# Side-chain swaps in a minibinder against a bacterial HIT domain-containing protein

The site on this bacterial HIT domain-containing protein posed a problem of mixed chemistry. Nonpolar side chains on its strands lay beside loops bearing histidines and charged groups, so a binder had to bury greasy surface while compensating polar atoms for lost water.

Target sequence: MSAGEIPVEFVFESSNLFAIKDIAPQAPTHILIIPKAHHENAAELSVNAPGVLSEMHGAAAKIAVDLNLDGYRSVFNTGASAGQSVFHAHLHILSGRPFAWPPG

Starting 91-residue helical minibinder: SVAYKARKLIEKLVKKLKKGEKITKKDLEELNELMKEAAKKKPGKASAGAVVFVDALNQGDLKNAKMMAKDLFNILKEVKEIEKEEAKANQ

Predicted structure:
Amino acid sequence: MSAGEIPVEFVFESSNLFAIKDIAPQAPTHILIIPKAHHENAAELSVNAPGVLSEMHGAAAKIAVDLNLDGYRSVFNTGASAGQSVFHAHLHILSGRPFAWPPG
Amino acid sequence: SVAYKARKLIEKLVKKLKKGEKITKKDLEELNELMKEAAKKKPGKASAGAVVFVDALNQGDLKNAKMMAKDLFNILKEVKEIEKEEAKANQ
């Protein structure tokens, strides 16, 4: 799948994962790491494909090194009440500005 | 309306997939522009759905395309409400 066939900018692609820049970023760096196989949320992913979940966090770490990120926040939204609106698991990586507590 | 146009295009693309018709580069470019505009109105919700939807179209995966279309339609309902409020503000 080429960049001209997908409406987003690819960071990389592997056998199990896409990594893309978010269309409407919420931080100077906002990357989505998305498994190719369908799992509704991170909880399902952790039970049914823990290796893929591990790969997603590894991809985040590689991206952080490659982009020289000075720390990043990793976010899964699990369930509609937590703000999930796309029911295919995806990991948000946010960096490049101060992040507050509480999150959100 | 961007929400209306995006919804109609997604419906069209699912129908093309059901019929075995080719999803064209022009179809995907149009979807990209509409989803970018929609994302500006309701940030942080649509990118993953759009990518997975396009991947499903390219793989011929009707089941996953329909599931992602449903998620995208729900997001676009929110965008439509924002567009209505913007139209009122510009009267």

Nothing was assayed: all structures and effects on binding were model predictions. Each variant was built on and compared with the parent, the best design at that point. All swaps were in the binder.

## V to W at position 52

Our calculations indicated that V to W at position 52 strongly disfavored complex formation. V52, on helix 3, had rested against target H88. The variant could not be placed reliably, perhaps because the indole was too bulky.

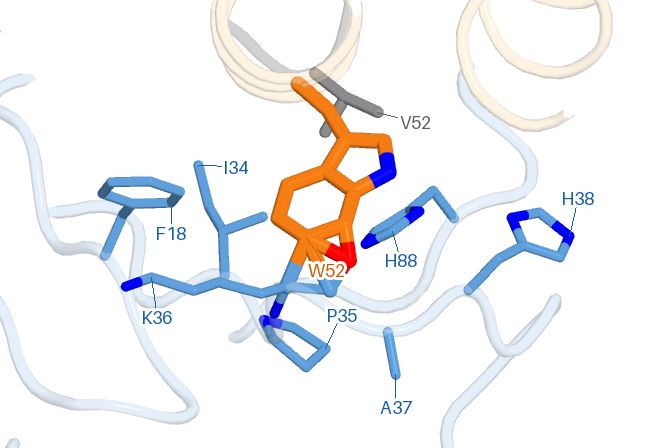
V to W at position 52, with the old side chain gray, the new one orange, and target residues including F18, I34 and H88 blue. These views use one predicted model apiece and draw its polar contacts as dashes; the discussion ignores those that don't recur across predictions.

## D to V at position 71

The computed verdict on D to V at position 71 was a large destabilization of binding. D71, on helix 4, had touched target V86 and F87 and hydrogen-bonded to the F87 backbone. Valine's side chain offered no such bond, and no dependable complex emerged.

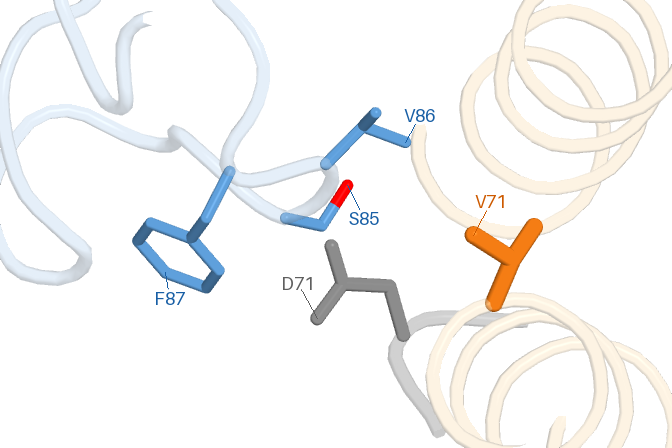
D to V at position 71, overlaid on the parent's pose, with target S85, V86 and F87.

## D to I at position 71

Upon swapping D to I at position 71, the complex was predicted to form less readily. Its geometry was uncertain, suggesting that a larger hydrocarbon could not replace the bond to target F87 either.

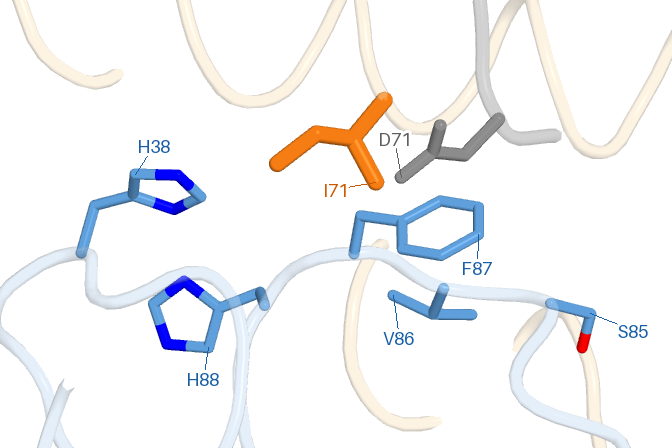
D to I at position 71, with target H38, V86 and F87.

## N to K at position 58

Changing N to K at position 58 left predicted affinity about the same, and the parent was retained. This helix 3 residue traded contact with target M1 for a salt bridge to target E5, while binder V54 lost target P7. These changes may have offset each other.

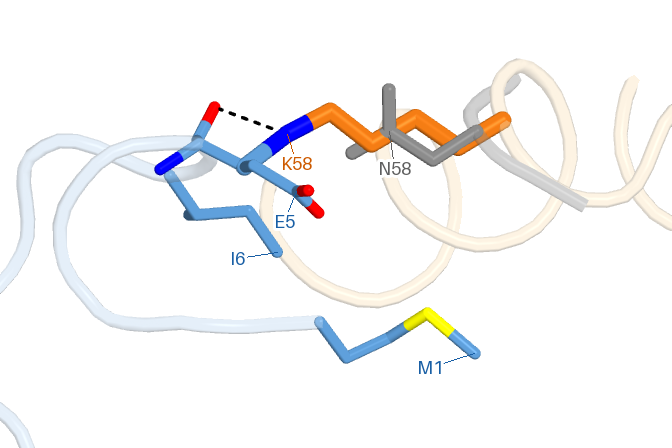
N to K at position 58, with target M1, E5 and I6.

## M to E at position 68

Calculations indicated that M to E at position 68 strongly disfavored association. M68, on helix 4, had lain against target H88. The variant lacked a clear binding mode, plausibly because burying a carboxylate there was costly.

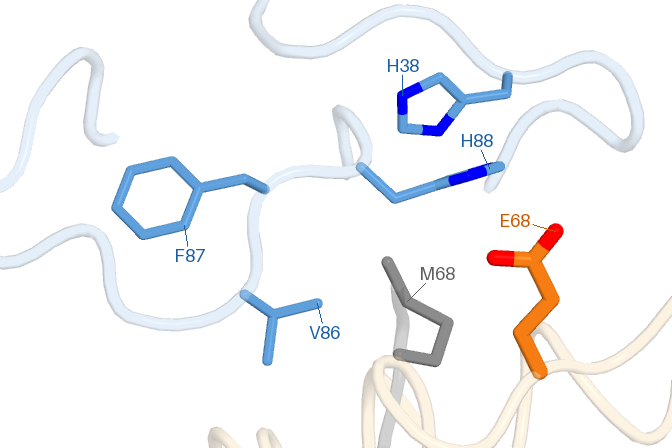
M to E at position 68, overlaid on the parent's pose, with target H38, V86 and H88.

## A to K at position 39 and V to E at position 51

Together, A to K at position 39 and V to E at position 51 were computed to be highly destabilizing for binding. A39, on helix 2, had touched target I23, and V51, on helix 3, had nestled among target I6, V8, I20 and I34. No reliable arrangement remained. Charge in that nonpolar cluster was a likely cause, but neither swap was isolated.

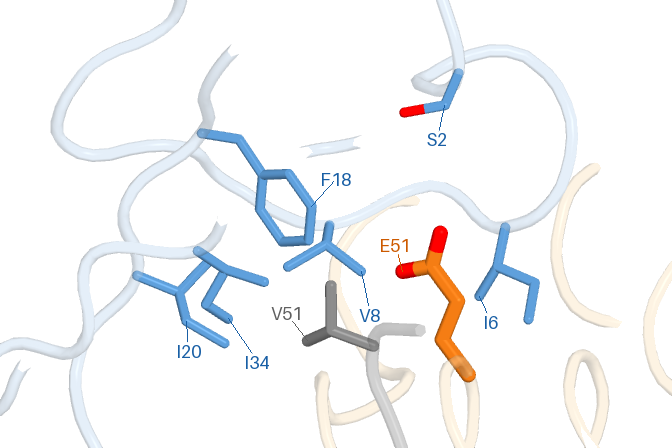
V to E at position 51, with target I6, V8, I20 and I34.

## N to A at position 58

With N to A at position 58, the modelled complex formed about as readily, and the parent stayed. Alanine made no persistent contact and binder V54 lost target P7, suggesting that asparagine's contact with target M1 mattered little.

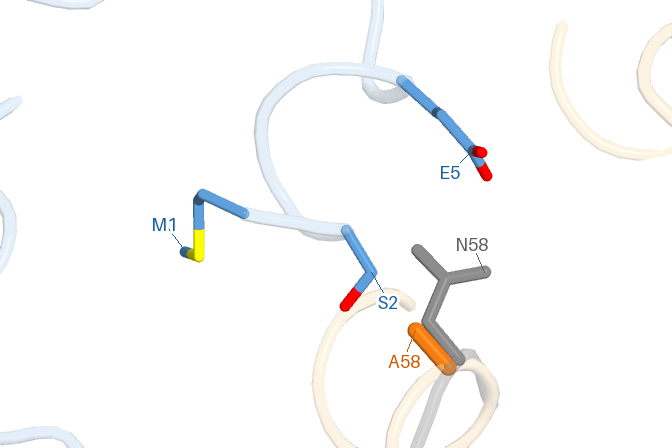
N to A at position 58, with target M1, S2 and E5.

## D to R at position 55

Changing D to R at position 55 increased predicted affinity, and this variant became the parent. On helix 3, arginine kept aspartate's contact with target F18 and also reached target K36, although binder V54 lost target P7. Its longer chain may have packed well enough to outweigh the nearby positive charge.

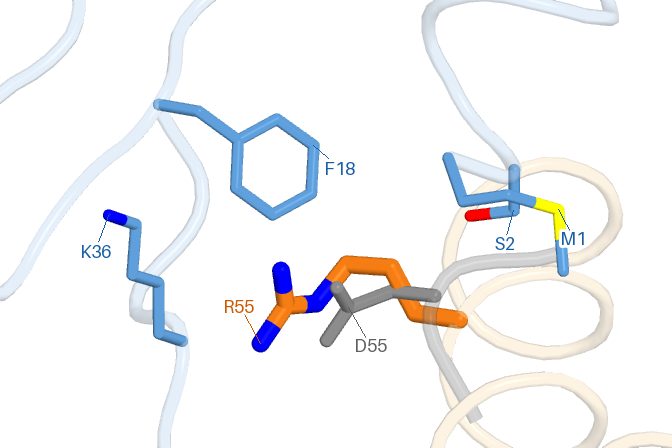
D to R at position 55, with target F18 and K36.

## D to N at position 71

Our calculations indicated that D to N at position 71 greatly disfavored complex formation. Despite the similar shape, the binder's placement became uncertain, suggesting that the bond to the target F87 backbone needed a charged acceptor.

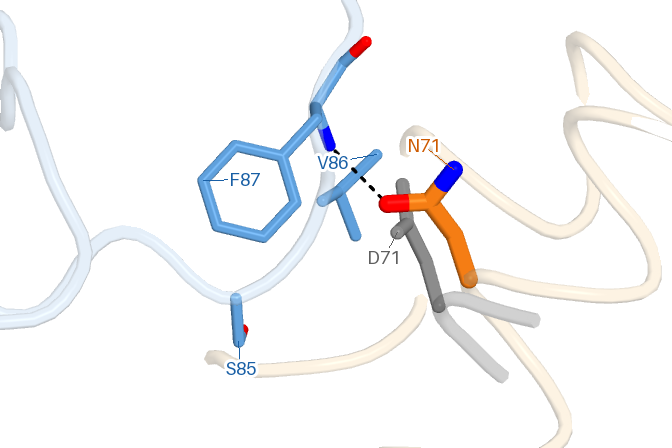
D to N at position 71, with target S85, V86 and F87.

## V to A at position 52 and D to N at position 71

The predicted verdict on V to A at position 52 with D to N at position 71 was severely destabilized binding. Their former contacts with target V86, F87 and H88 could no longer be assigned. The asparagine swap alone had sufficed for a large loss, obscuring alanine's share.

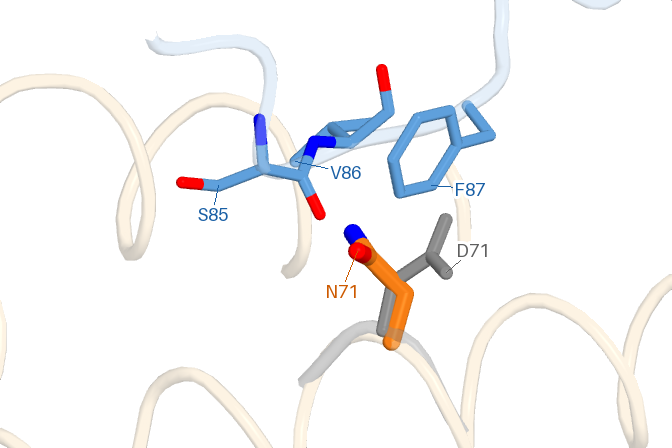
D to N at position 71, overlaid on the parent's pose, with target S85, V86 and F87.

## D to T at position 71

Upon swapping D to T at position 71, the complex was expected to form far less readily. No trustworthy structure resulted. A short, neutral hydroxyl side chain apparently could not stand in for the carboxylate at target F87.

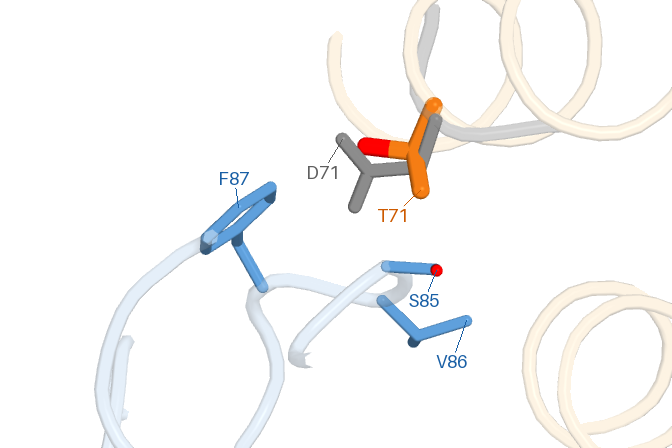
D to T at position 71, overlaid on the parent's pose, with target S85, V86 and F87.

## M to Q at position 68 and I to W at position 75

Changing M to Q at position 68 and I to W at position 75 sharply decreased predicted affinity. These helix 4 residues had met target H88 and S85, respectively, and the variant had no settled orientation. Added polarity, added bulk or both could have been responsible.

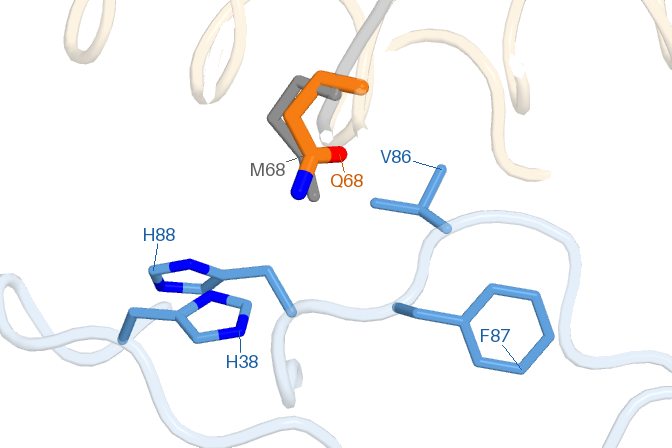
M to Q at position 68, with target H38, V86 and H88.

## A to V at position 48

Calculations indicated that A to V at position 48 was roughly neutral toward complex formation, and it was not kept. On helix 3, alanine had touched target H90, whereas valine also reached target L32, I34 and V86. The extra contacts brought no evident benefit.

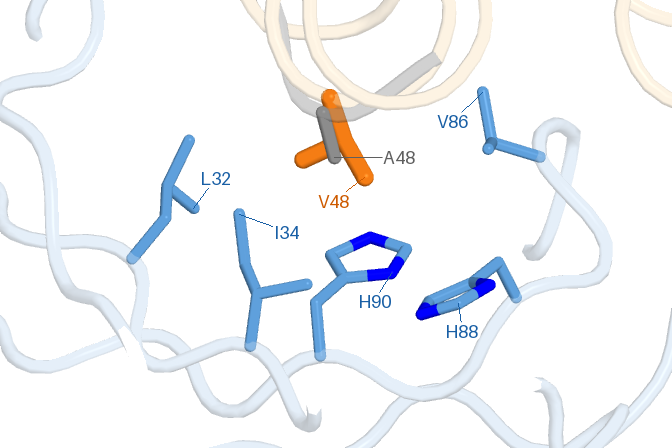
A to V at position 48, with target L32, I34, V86 and H90.

## V to A at position 52

Alone, V to A at position 52 was computed to be strongly destabilizing for binding. The interface became ill-defined, possibly because a methyl group was too small to cover target H88 as valine had.

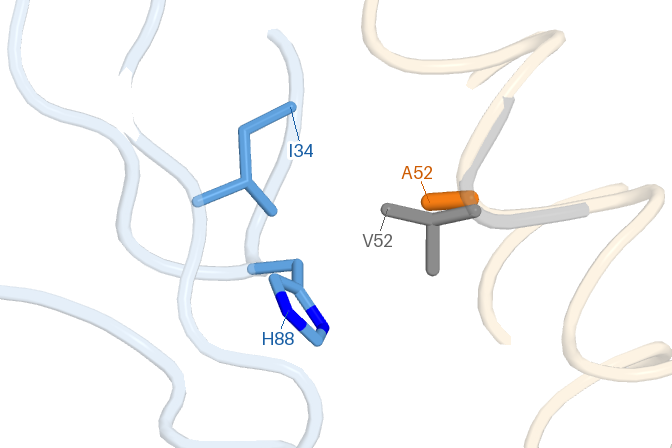
V to A at position 52, overlaid on the parent's pose, with target I34 and H88.

## K to R at position 45 and R to E at position 55

With K to R at position 45 and R to E at position 55, the modelled complex formed less readily. K45, on helix 3, had grazed target S85 and V86, and R45 hydrogen-bonded to that serine. E55, however, lost hold of target F18 and K36, which may have outweighed the new bond.

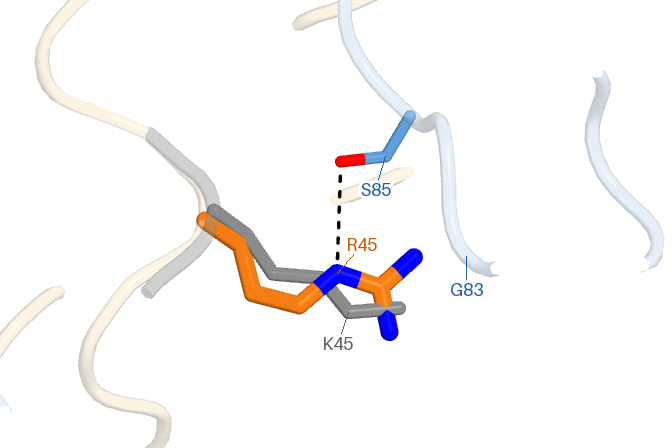
K to R at position 45, with target G83 and S85.

## N to M at position 32 and N to K at position 58

Changing N to M at position 32 and N to K at position 58 greatly increased predicted affinity, and both swaps were carried forward. On helix 2, position 32 shifted from target I6 and P7 to P7 and V8. K58 met target E5, whereas asparagine had only brushed target M1. Binder L28 and E29 also gained target P7, and binder P43 gained target Q26. The lysine had been neutral in an earlier parent, so methionine's nonpolar packing, alone or together with it, probably mattered.

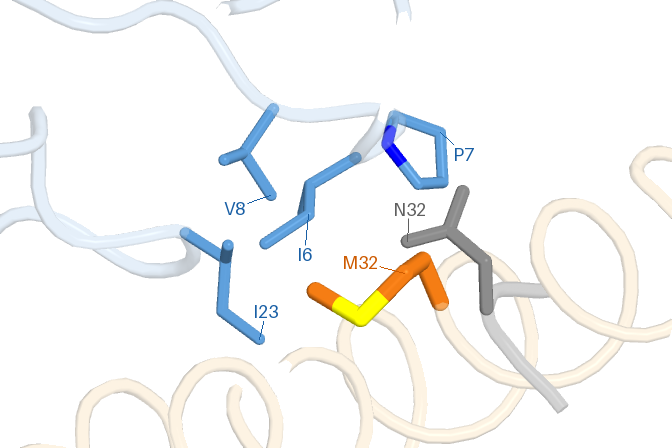
N to M at position 32, with target I6, P7, V8 and I23.

## S to A at position 47 and V to L at position 52

Our calculations indicated that S to A at position 47 with V to L at position 52 was about neutral for binding, so the parent stood. On helix 3, A47 still touched target D22 and I23 but lacked serine's hydrogen bonds to them. L52 kept target H88 and added F18 and I34, while binder E29 lost target P7. Better packing may have balanced the losses.

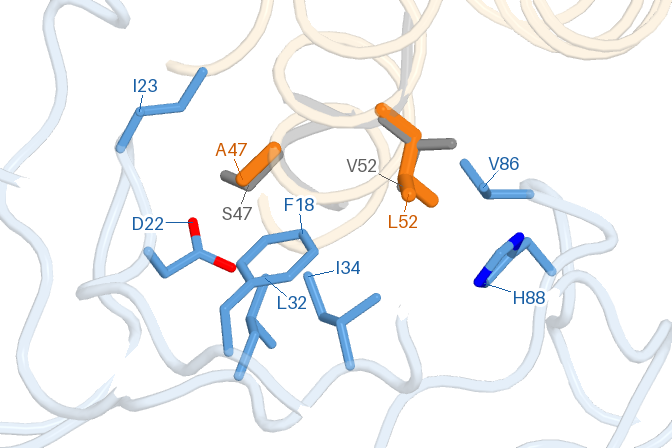
S to A at position 47 and V to L at position 52, with target F18, D22, I23, I34 and H88.

## K to G at position 45

The computed verdict on K to G at position 45 was stabilized binding, making this variant the parent. Lysine had leaned on target S85, whereas glycine only skimmed target S85, V86 and H90. Binder M68 gained target V86, so removing the side chain may have let that target loop settle closer.

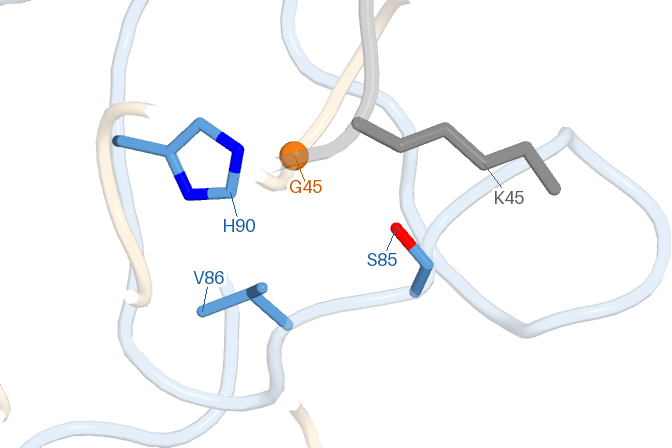
K to G at position 45, with target S85, V86 and H90.

## A to D at position 48

Upon swapping A to D at position 48, the complex was predicted to form far less readily. Aspartate hydrogen-bonded to target H90 but pressed its charge against target L32, I34 and V86, probably at a high desolvation cost, since valine had been tolerated there. Binder M32 lost target I23, binder S47 lost its bond to that residue's backbone, and binder M68 lost target V86.

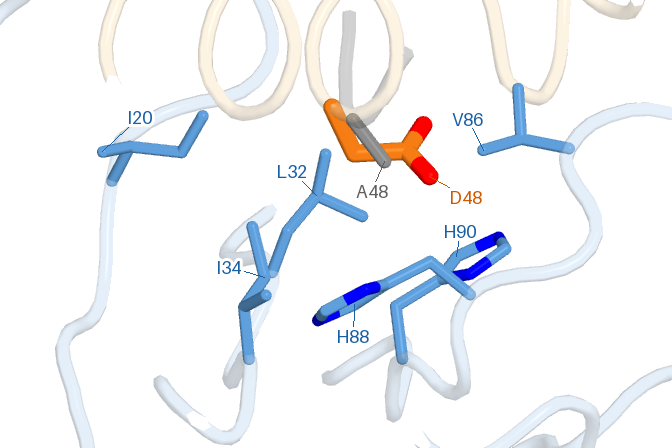
A to D at position 48, with target L32, I34, V86 and H90.

## The final design and the target's preferences

The best design combined N to M at position 32, K to G at position 45, D to R at position 55 and N to K at position 58. Its interface was modelled with confidence, and its predicted binding ranked far above that of the start.

Final sequence: SVAYKARKLIEKLVKKLKKGEKITKKDLEELMELMKEAAKKKPGGASAGAVVFVRALKQGDLKNAKMMAKDLFNILKEVKEIEKEEAKANQ

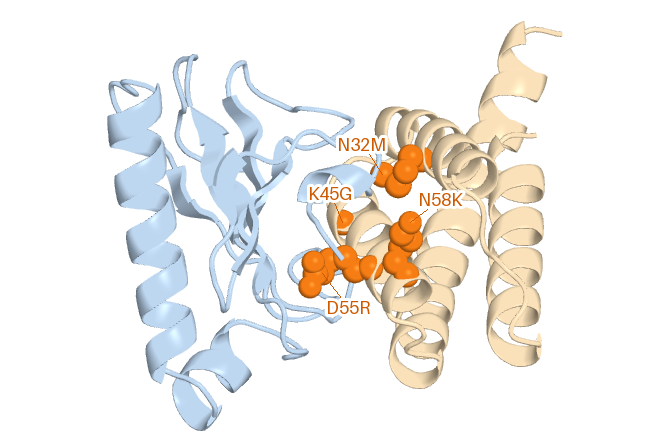
The final complex, with the target pale blue, the binder pale orange and side chains differing from the start as orange spheres.

The predictions favored a nonpolar center: binder V51 against target I6, V8, F18 and I20, a medium aliphatic residue at position 52 against target H88, and binder M68 against target V86 and H88. Beside it, they favored aspartate at position 71, bonded to the target F87 backbone, over every replacement tried.

Around that center, they favored alanine or valine at position 48, glycine at 45, arginine at 55 against target F18, and the pairing of methionine at 32, on target P7 and I23, with lysine at 58, salt-bridged to target E5. The choices to avoid, by these predictions, were a carboxylate at 48, 68 and probably 51, a very small or very large residue at 52, and loss of the aspartate at 71.